# Editing an antibody Fv against ribosomal protein bS6

The target was small ribosomal subunit protein bS6 from Katanobacteria.

Target sequence: MCYNHSDMTKQYELLVIGDQEVEESQFIDDVSAVLLDHAAEINKKSVWGLRTLAYPIKKKNQGRYILFEFESKSPKQIEEIVKGLRIIEAILRFSVVSVKSK

Starting Fv, numbered sequentially along each chain: VH: QVQLVQSGAEVKKPGASVKVSCKASGYILTDYVISWVRQAPGQGLEWMGWIDPLEGVTSYNQKLQGRVTMTTDTSTSTAYMELRSLRSDDTAVYYCARSFDPRFIYFDYWGQGTLVTVSS VL: DIVMTQSPDSLAVSLGERATINCKSSQSLFNSQFQINLLTWYQQKPGQPPKLLIYWASRQASGVPDRFSGSGSGTDFTLTISSLQAEDVAVYYCQSYYDKTVTFGQGTKLEIK

Every structure and binding effect described here was predicted by computation, not measured.

## The heavy loops and the light-chain rim

The first mutant carried heavy E55D, in CDR-H2. Glu55 had lain against target Tyr55 and Ile57 and hydrogen-bonded to the Lys58 backbone. The result was a large predicted loss. Aspartate only grazed target Tyr55 and Pro56, probably because it offered the same charge with too little reach.

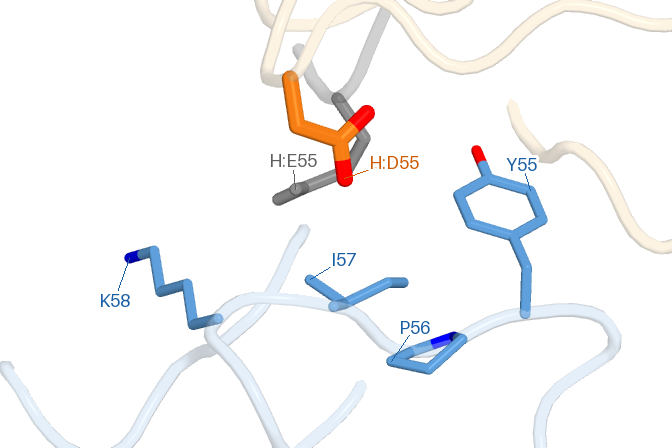
Heavy E55D beside target Tyr55, Pro56, Ile57 and Lys58, with the old side chain gray, the new one orange and target residues blue. These views use one predicted model apiece and draw its polar contacts as dashes; the text counts only contacts that most of the models share.

Next came heavy F100L and P102S with light K100L and T101I. In CDR-H3, Phe100 had contacted target Leu15, Ser95 and Val97, and Pro102 had met target Tyr55. In CDR-L3, Lys100 had brushed target Ala54, while Thr101 had no lasting contact. This mutant was a better predicted binder and became the parent sequence. Heavy Leu100 gave up Val97, Ser102 added a hydrogen bond to target Tyr55, and the light positions remained peripheral. The new bond may have helped, but no edit was tested alone.

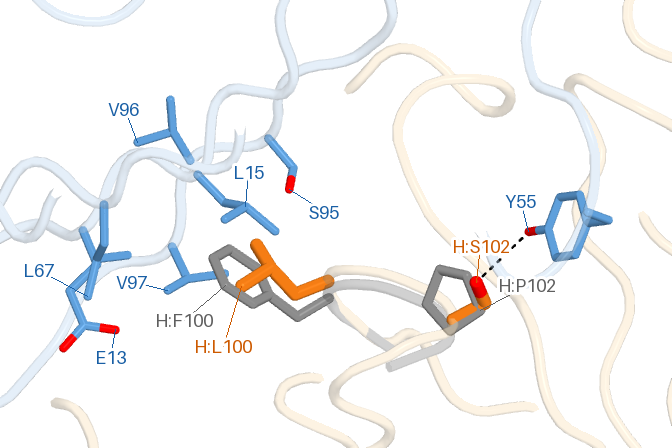
Heavy F100L and P102S with target Glu13, Leu15, Tyr55, Leu67 and Ser95 to Val97.

Light F34Y added a hydroxyl to a CDR-L1 ring that rested on target Trp48, Arg51 and Tyr65. Predicted affinity was lower. Tyrosine retained only Trp48, suggesting that the polar tip prevented the ring from settling among all three.

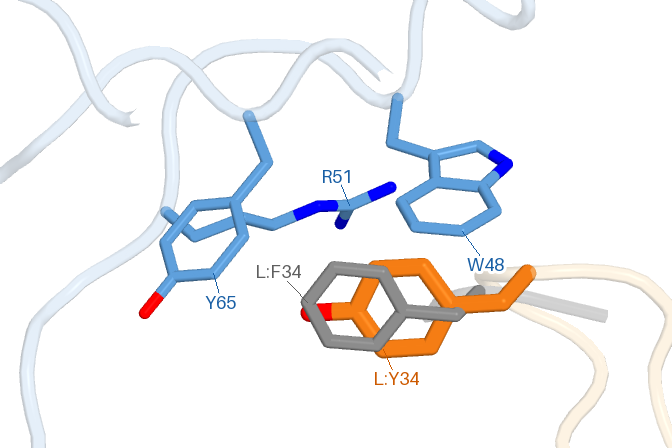
Light F34Y with target Trp48, Arg51 and Tyr65.

Heavy Y32P, L100Y and S102G were then combined with light L100N. Heavy Tyr32, in CDR-H1, had contacted target Ser95 and hydrogen-bonded to the Val96 backbone. Heavy Leu100 had met target Leu15 and Ser95, Ser102 had bonded to target Tyr55, and light Leu100 had skimmed Ala54. The modelled interaction became much weaker. Heavy Tyr100 reached target Val97, but Pro32 and light Asn100 made no stable contact, and Gly102 hardly any. Losing two side-chain hydrogen bonds was a plausible cause, though the edits could not be separated here.

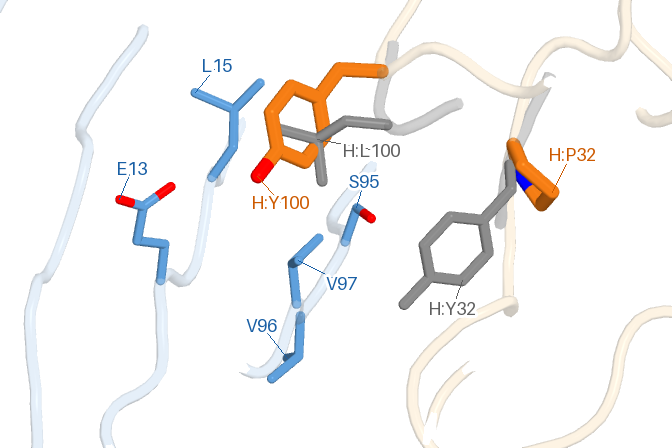
Heavy L100Y and Y32P with target Glu13, Leu15 and Ser95 to Val97.

Heavy Y32W enlarged the ring that sat on target Ser95 and bonded to Val96. This mutant was inferior by the score. Tryptophan covered Ser95 and Val97 but lost the backbone hydrogen bond, for which extra surface apparently did not compensate.

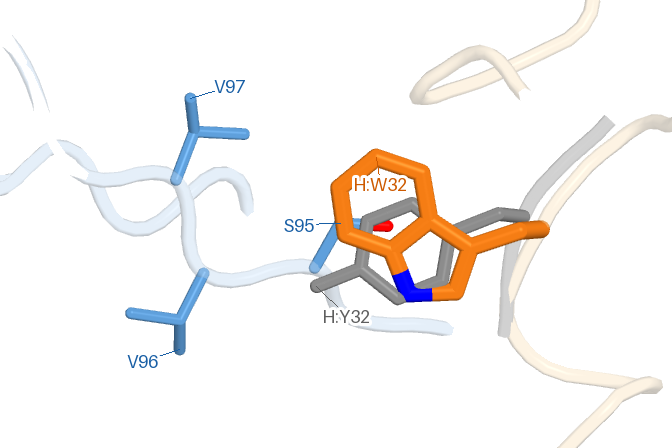
Heavy Y32W with target Ser95, Val96 and Val97.

In CDR-H2, heavy L54F replaced a leucine lying along target Arg93. A predicted loss followed. The ring contacted target Lys58 instead, and the backbone hydrogen bond between heavy Thr30 and Arg93 disappeared. Phenylalanine was perhaps too bulky for the space beside the arginine.

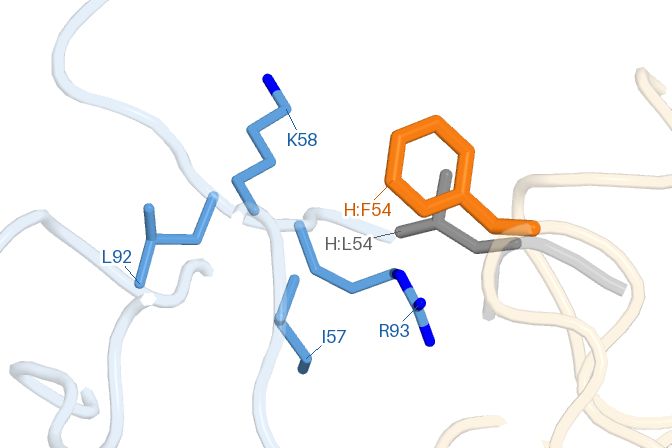
Heavy L54F with target Ile57, Lys58, Leu92 and Arg93.

## The target's strand surface and its margins

Heavy F104E changed a CDR-H3 residue nestled against target Leu15, Trp48 and Tyr65. It gave a far poorer predicted binder. Glutamate kept only a faint contact with Leu15, and the hydrogen bond from heavy Tyr32 to target Val96 vanished too. This hydrophobic patch probably offered nothing to repay stripping water from a carboxylate.

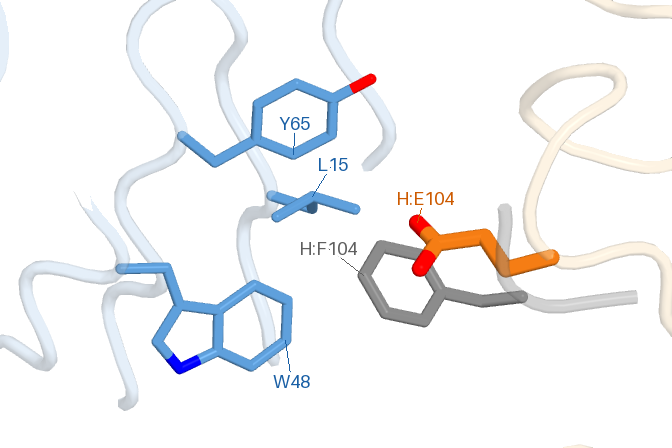
Heavy F104E with target Leu15, Trp48 and Tyr65.

Light Y55W altered a framework tyrosine that hydrogen-bonded to target Glu13 and leaned on Glu13 and Val99. The modelled interaction weakened. Tryptophan added target Val97 but dropped the hydrogen bond, so here too a well-placed hydroxyl seemed worth more than a larger ring.

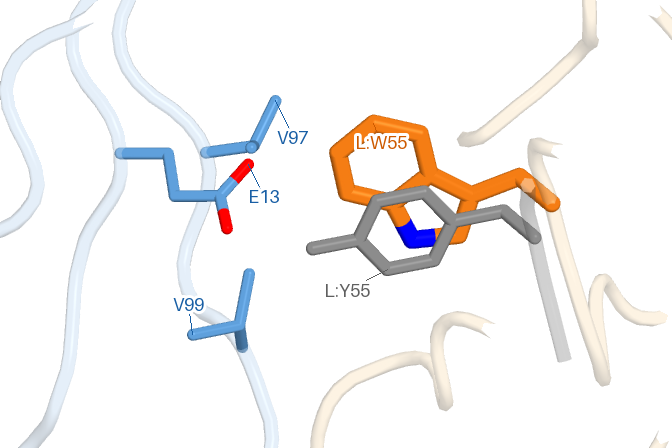
Light Y55W with target Glu13, Val97 and Val99.

Heavy D52E lengthened a CDR-H2 acid that hydrogen-bonded to target Tyr55 and formed a salt bridge with Arg93. Predicted affinity fell. The salt bridge survived, but the hydrogen bond did not, and heavy Leu54 lost contact with Arg93. The shorter aspartate apparently suited both partners at once.

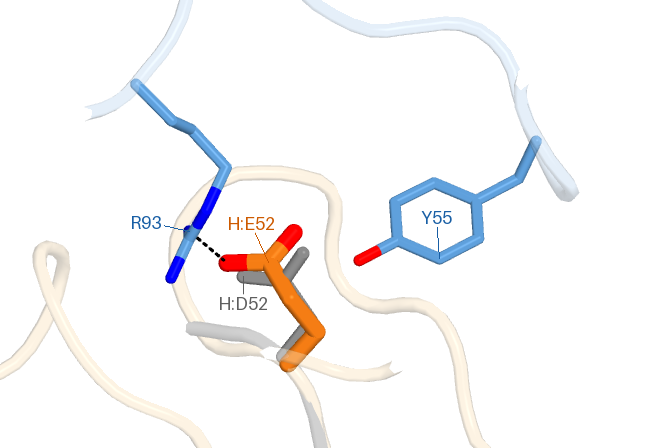
Heavy D52E with target Tyr55 and Arg93.

Another mutant joined heavy Y32R and E55Y with light F34L and L100G. The original residues had respectively contacted target Ser95 and Val96, the Tyr55 to Lys58 loop, the patch around Trp48 and, marginally, Ala54. It was far inferior by the score. No reliable bound arrangement emerged, so the contacts could not explain the result.

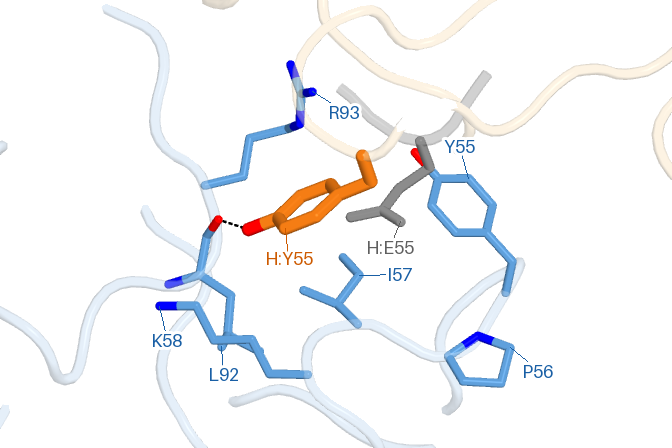
Heavy E55Y with target Tyr55 to Lys58, Leu92 and Arg93.

Heavy V57L extended a CDR-H2 side chain resting on target Tyr55. The mutant was a poorer predicted binder. Leucine still met the same tyrosine, and the contacts offered no clear reason.

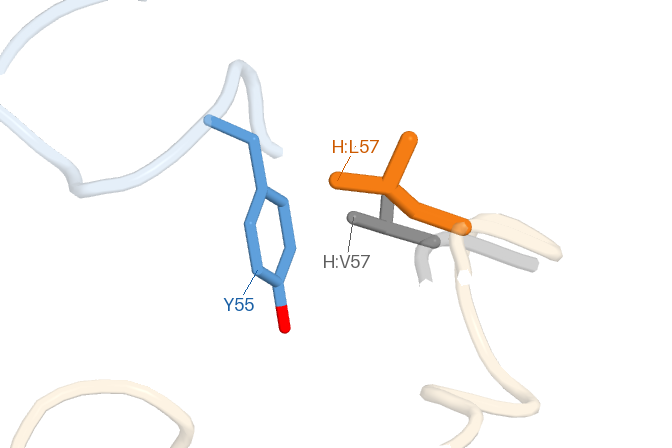
Heavy V57L with target Tyr55.

At the tip of CDR-H3, heavy R103H replaced an arginine that hydrogen-bonded to the target's Thr52 backbone and lay against Tyr65. Predicted affinity was essentially unchanged, and the parent sequence stayed. Histidine contacted target Leu53 and bonded to Tyr65, while heavy Leu100 and Asp101 left target Leu15. Arginine's particular contacts therefore seemed dispensable.

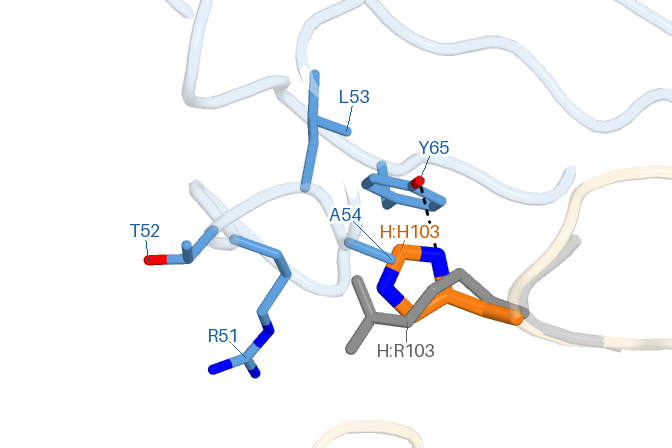
Heavy R103H with target Arg51 to Ala54 and Tyr65.

## CDR-H1, CDR-H2 and the light loops

Heavy Y32P was now tested alone, removing the ring that engaged target Ser95 and Val96. The predicted loss was large. Proline made no lasting contact, and heavy Thr30, Leu100 and Phe104 each lost an interaction. Besides lacking the hydroxyl, proline may have distorted CDR-H1. This edit could by itself account for the earlier combination containing it.

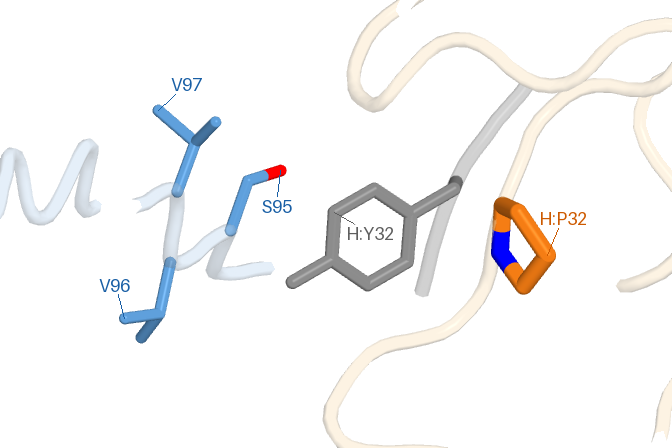
Heavy Y32P with target Ser95, Val96 and Val97.

Light F34V shrank the residue spanning target Trp48, Arg51 and Tyr65. The modelled interaction got weaker, although light Gln33 and Ile36 gained contacts. Valine, like tyrosine, held only Trp48, suggesting that phenylalanine had both the reach and the nonpolar tip needed to bridge the patch.

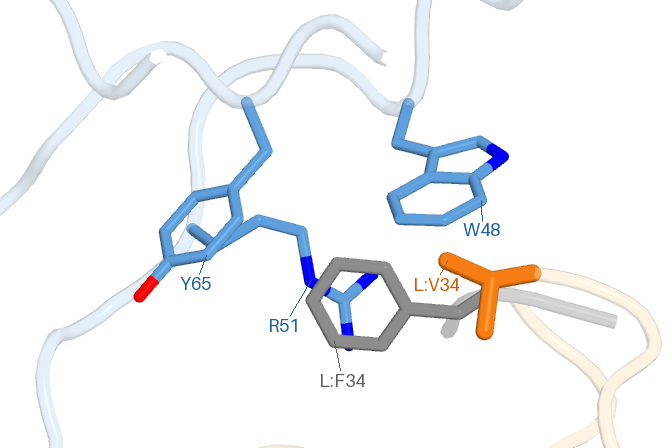
Light F34V with target Trp48, Arg51 and Tyr65.

Light A61L enlarged a CDR-L2 residue that only skimmed target Val99 and Lys100. Predicted affinity dropped. Leucine made merely glancing contacts from Val97 to Lys100, and although light Ser62 gained hydrogen bonds to target Ser98, heavy Asp101 lost Leu15. The added bulk seemed to find no pocket, but the cause of the drop was unclear.

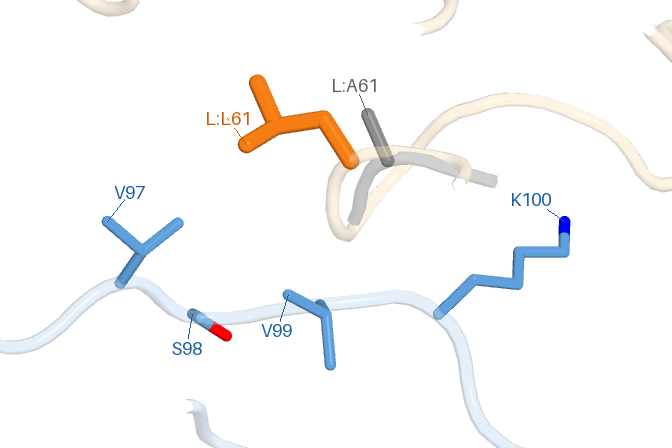
Light A61L with target Val97 to Lys100.

Heavy Y32P, D52N, E55D and D108E were made together. Tyr32 had bonded to target Val96, Asp52 to Tyr55 and Arg93, and Glu55 to Lys58, while Asp108 had brushed Val97. This was a much poorer predicted binder, with no dependable pose to inspect. Y32P and E55D had each been costly alone, so little could be inferred about the other two edits.

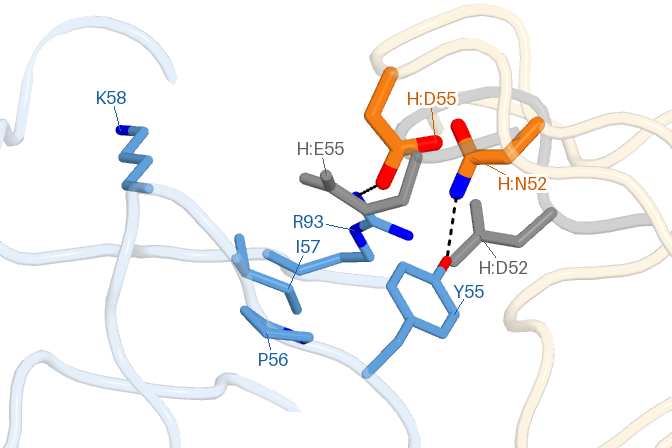
Heavy E55D and D52N with target Tyr55 to Lys58 and Arg93.

## Along CDR-H3

Heavy L100M replaced the leucine that contacted target Leu15 and Ser95 and made a backbone hydrogen bond to Ser95. It brought a predicted gain and was carried into the parent sequence. Methionine lost that bond but reached Val97 as well. Phenylalanine and tyrosine had also reached Val97, so any advantage of methionine may have lain in a flexible fit as much as in length.

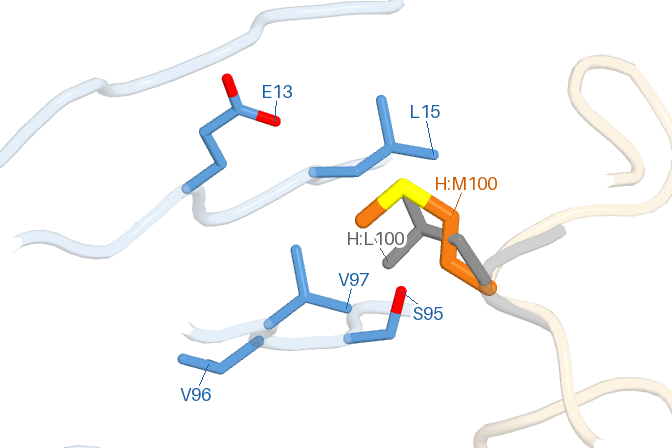
Heavy L100M with target Glu13, Leu15 and Ser95 to Val97.

Heavy R103P removed the arginine touching target Thr52 and Tyr65. The modelled interaction grew stronger, and this mutant became the parent sequence. Proline itself made no persistent contact. However, heavy Asp101 left target Leu15, settled against Arg93 and hydrogen-bonded to target Tyr55, which heavy Ser102 released. Proline probably reshaped the loop, placing the acid among more suitable polar partners.

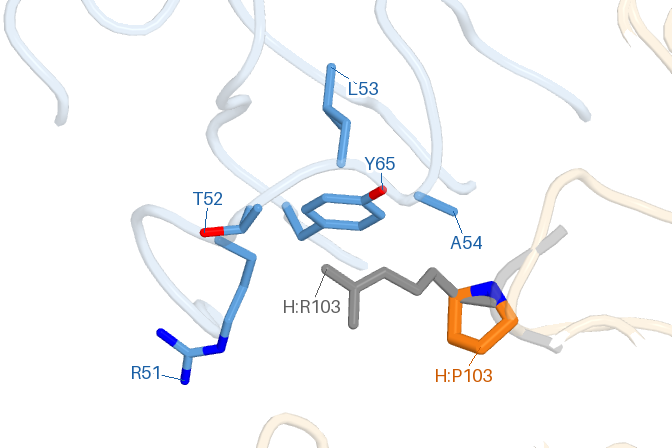
Heavy R103P with target Arg51 to Ala54 and Tyr65.

## What bS6 wants from a binder

That last mutant was the best overall, with a confidently modelled interface and far higher predicted affinity than the start. It carried heavy F100M, P102S and R103P and light K100L and T101I.

Final Fv: VH: QVQLVQSGAEVKKPGASVKVSCKASGYILTDYVISWVRQAPGQGLEWMGWIDPLEGVTSYNQKLQGRVTMTTDTSTSTAYMELRSLRSDDTAVYYCARSMDSPFIYFDYWGQGTLVTVSS VL: DIVMTQSPDSLAVSLGERATINCKSSQSLFNSQFQINLLTWYQQKPGQPPKLLIYWASRQASGVPDRFSGSGSGTDFTLTISSLQAEDVAVYYCQSYYDLIVTFGQGTKLEIK

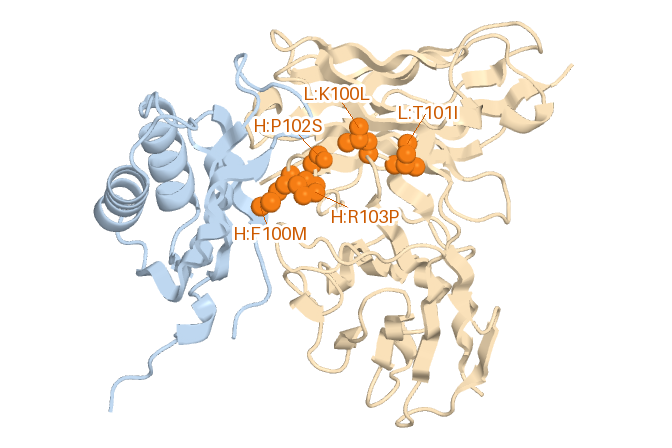
The final complex, with the target pale blue, the binder pale orange and side chains differing from the start as orange spheres.

The predictions favored nonpolar cover over the target's strands: methionine at heavy 100 for Leu15 and Val97, and phenylalanines at heavy 104 and light 34 around Trp48 and Tyr65. They favored tyrosines at heavy 32 and light 55, bonding to target Val96 and Glu13.

Around target Tyr55 and Arg93, they favored acids of the right length: aspartate at heavy 52 and glutamate at heavy 55, supported by heavy Leu54 and Val57. Proline at heavy 103 appeared to bring heavy Asp101 into this network. Salt bridges from heavy Asp31 to target Arg86, light Arg59 to Glu13 and Glu69, and light Asp66 to Lys100 were present at both start and finish, but were never tested directly.

The predictions argued against an acid on the hydrophobic patch, proline at heavy 32, extra bulk at heavy 54, heavy 57 or light 61, and trading a hydrogen-bonding tyrosine for a larger ring.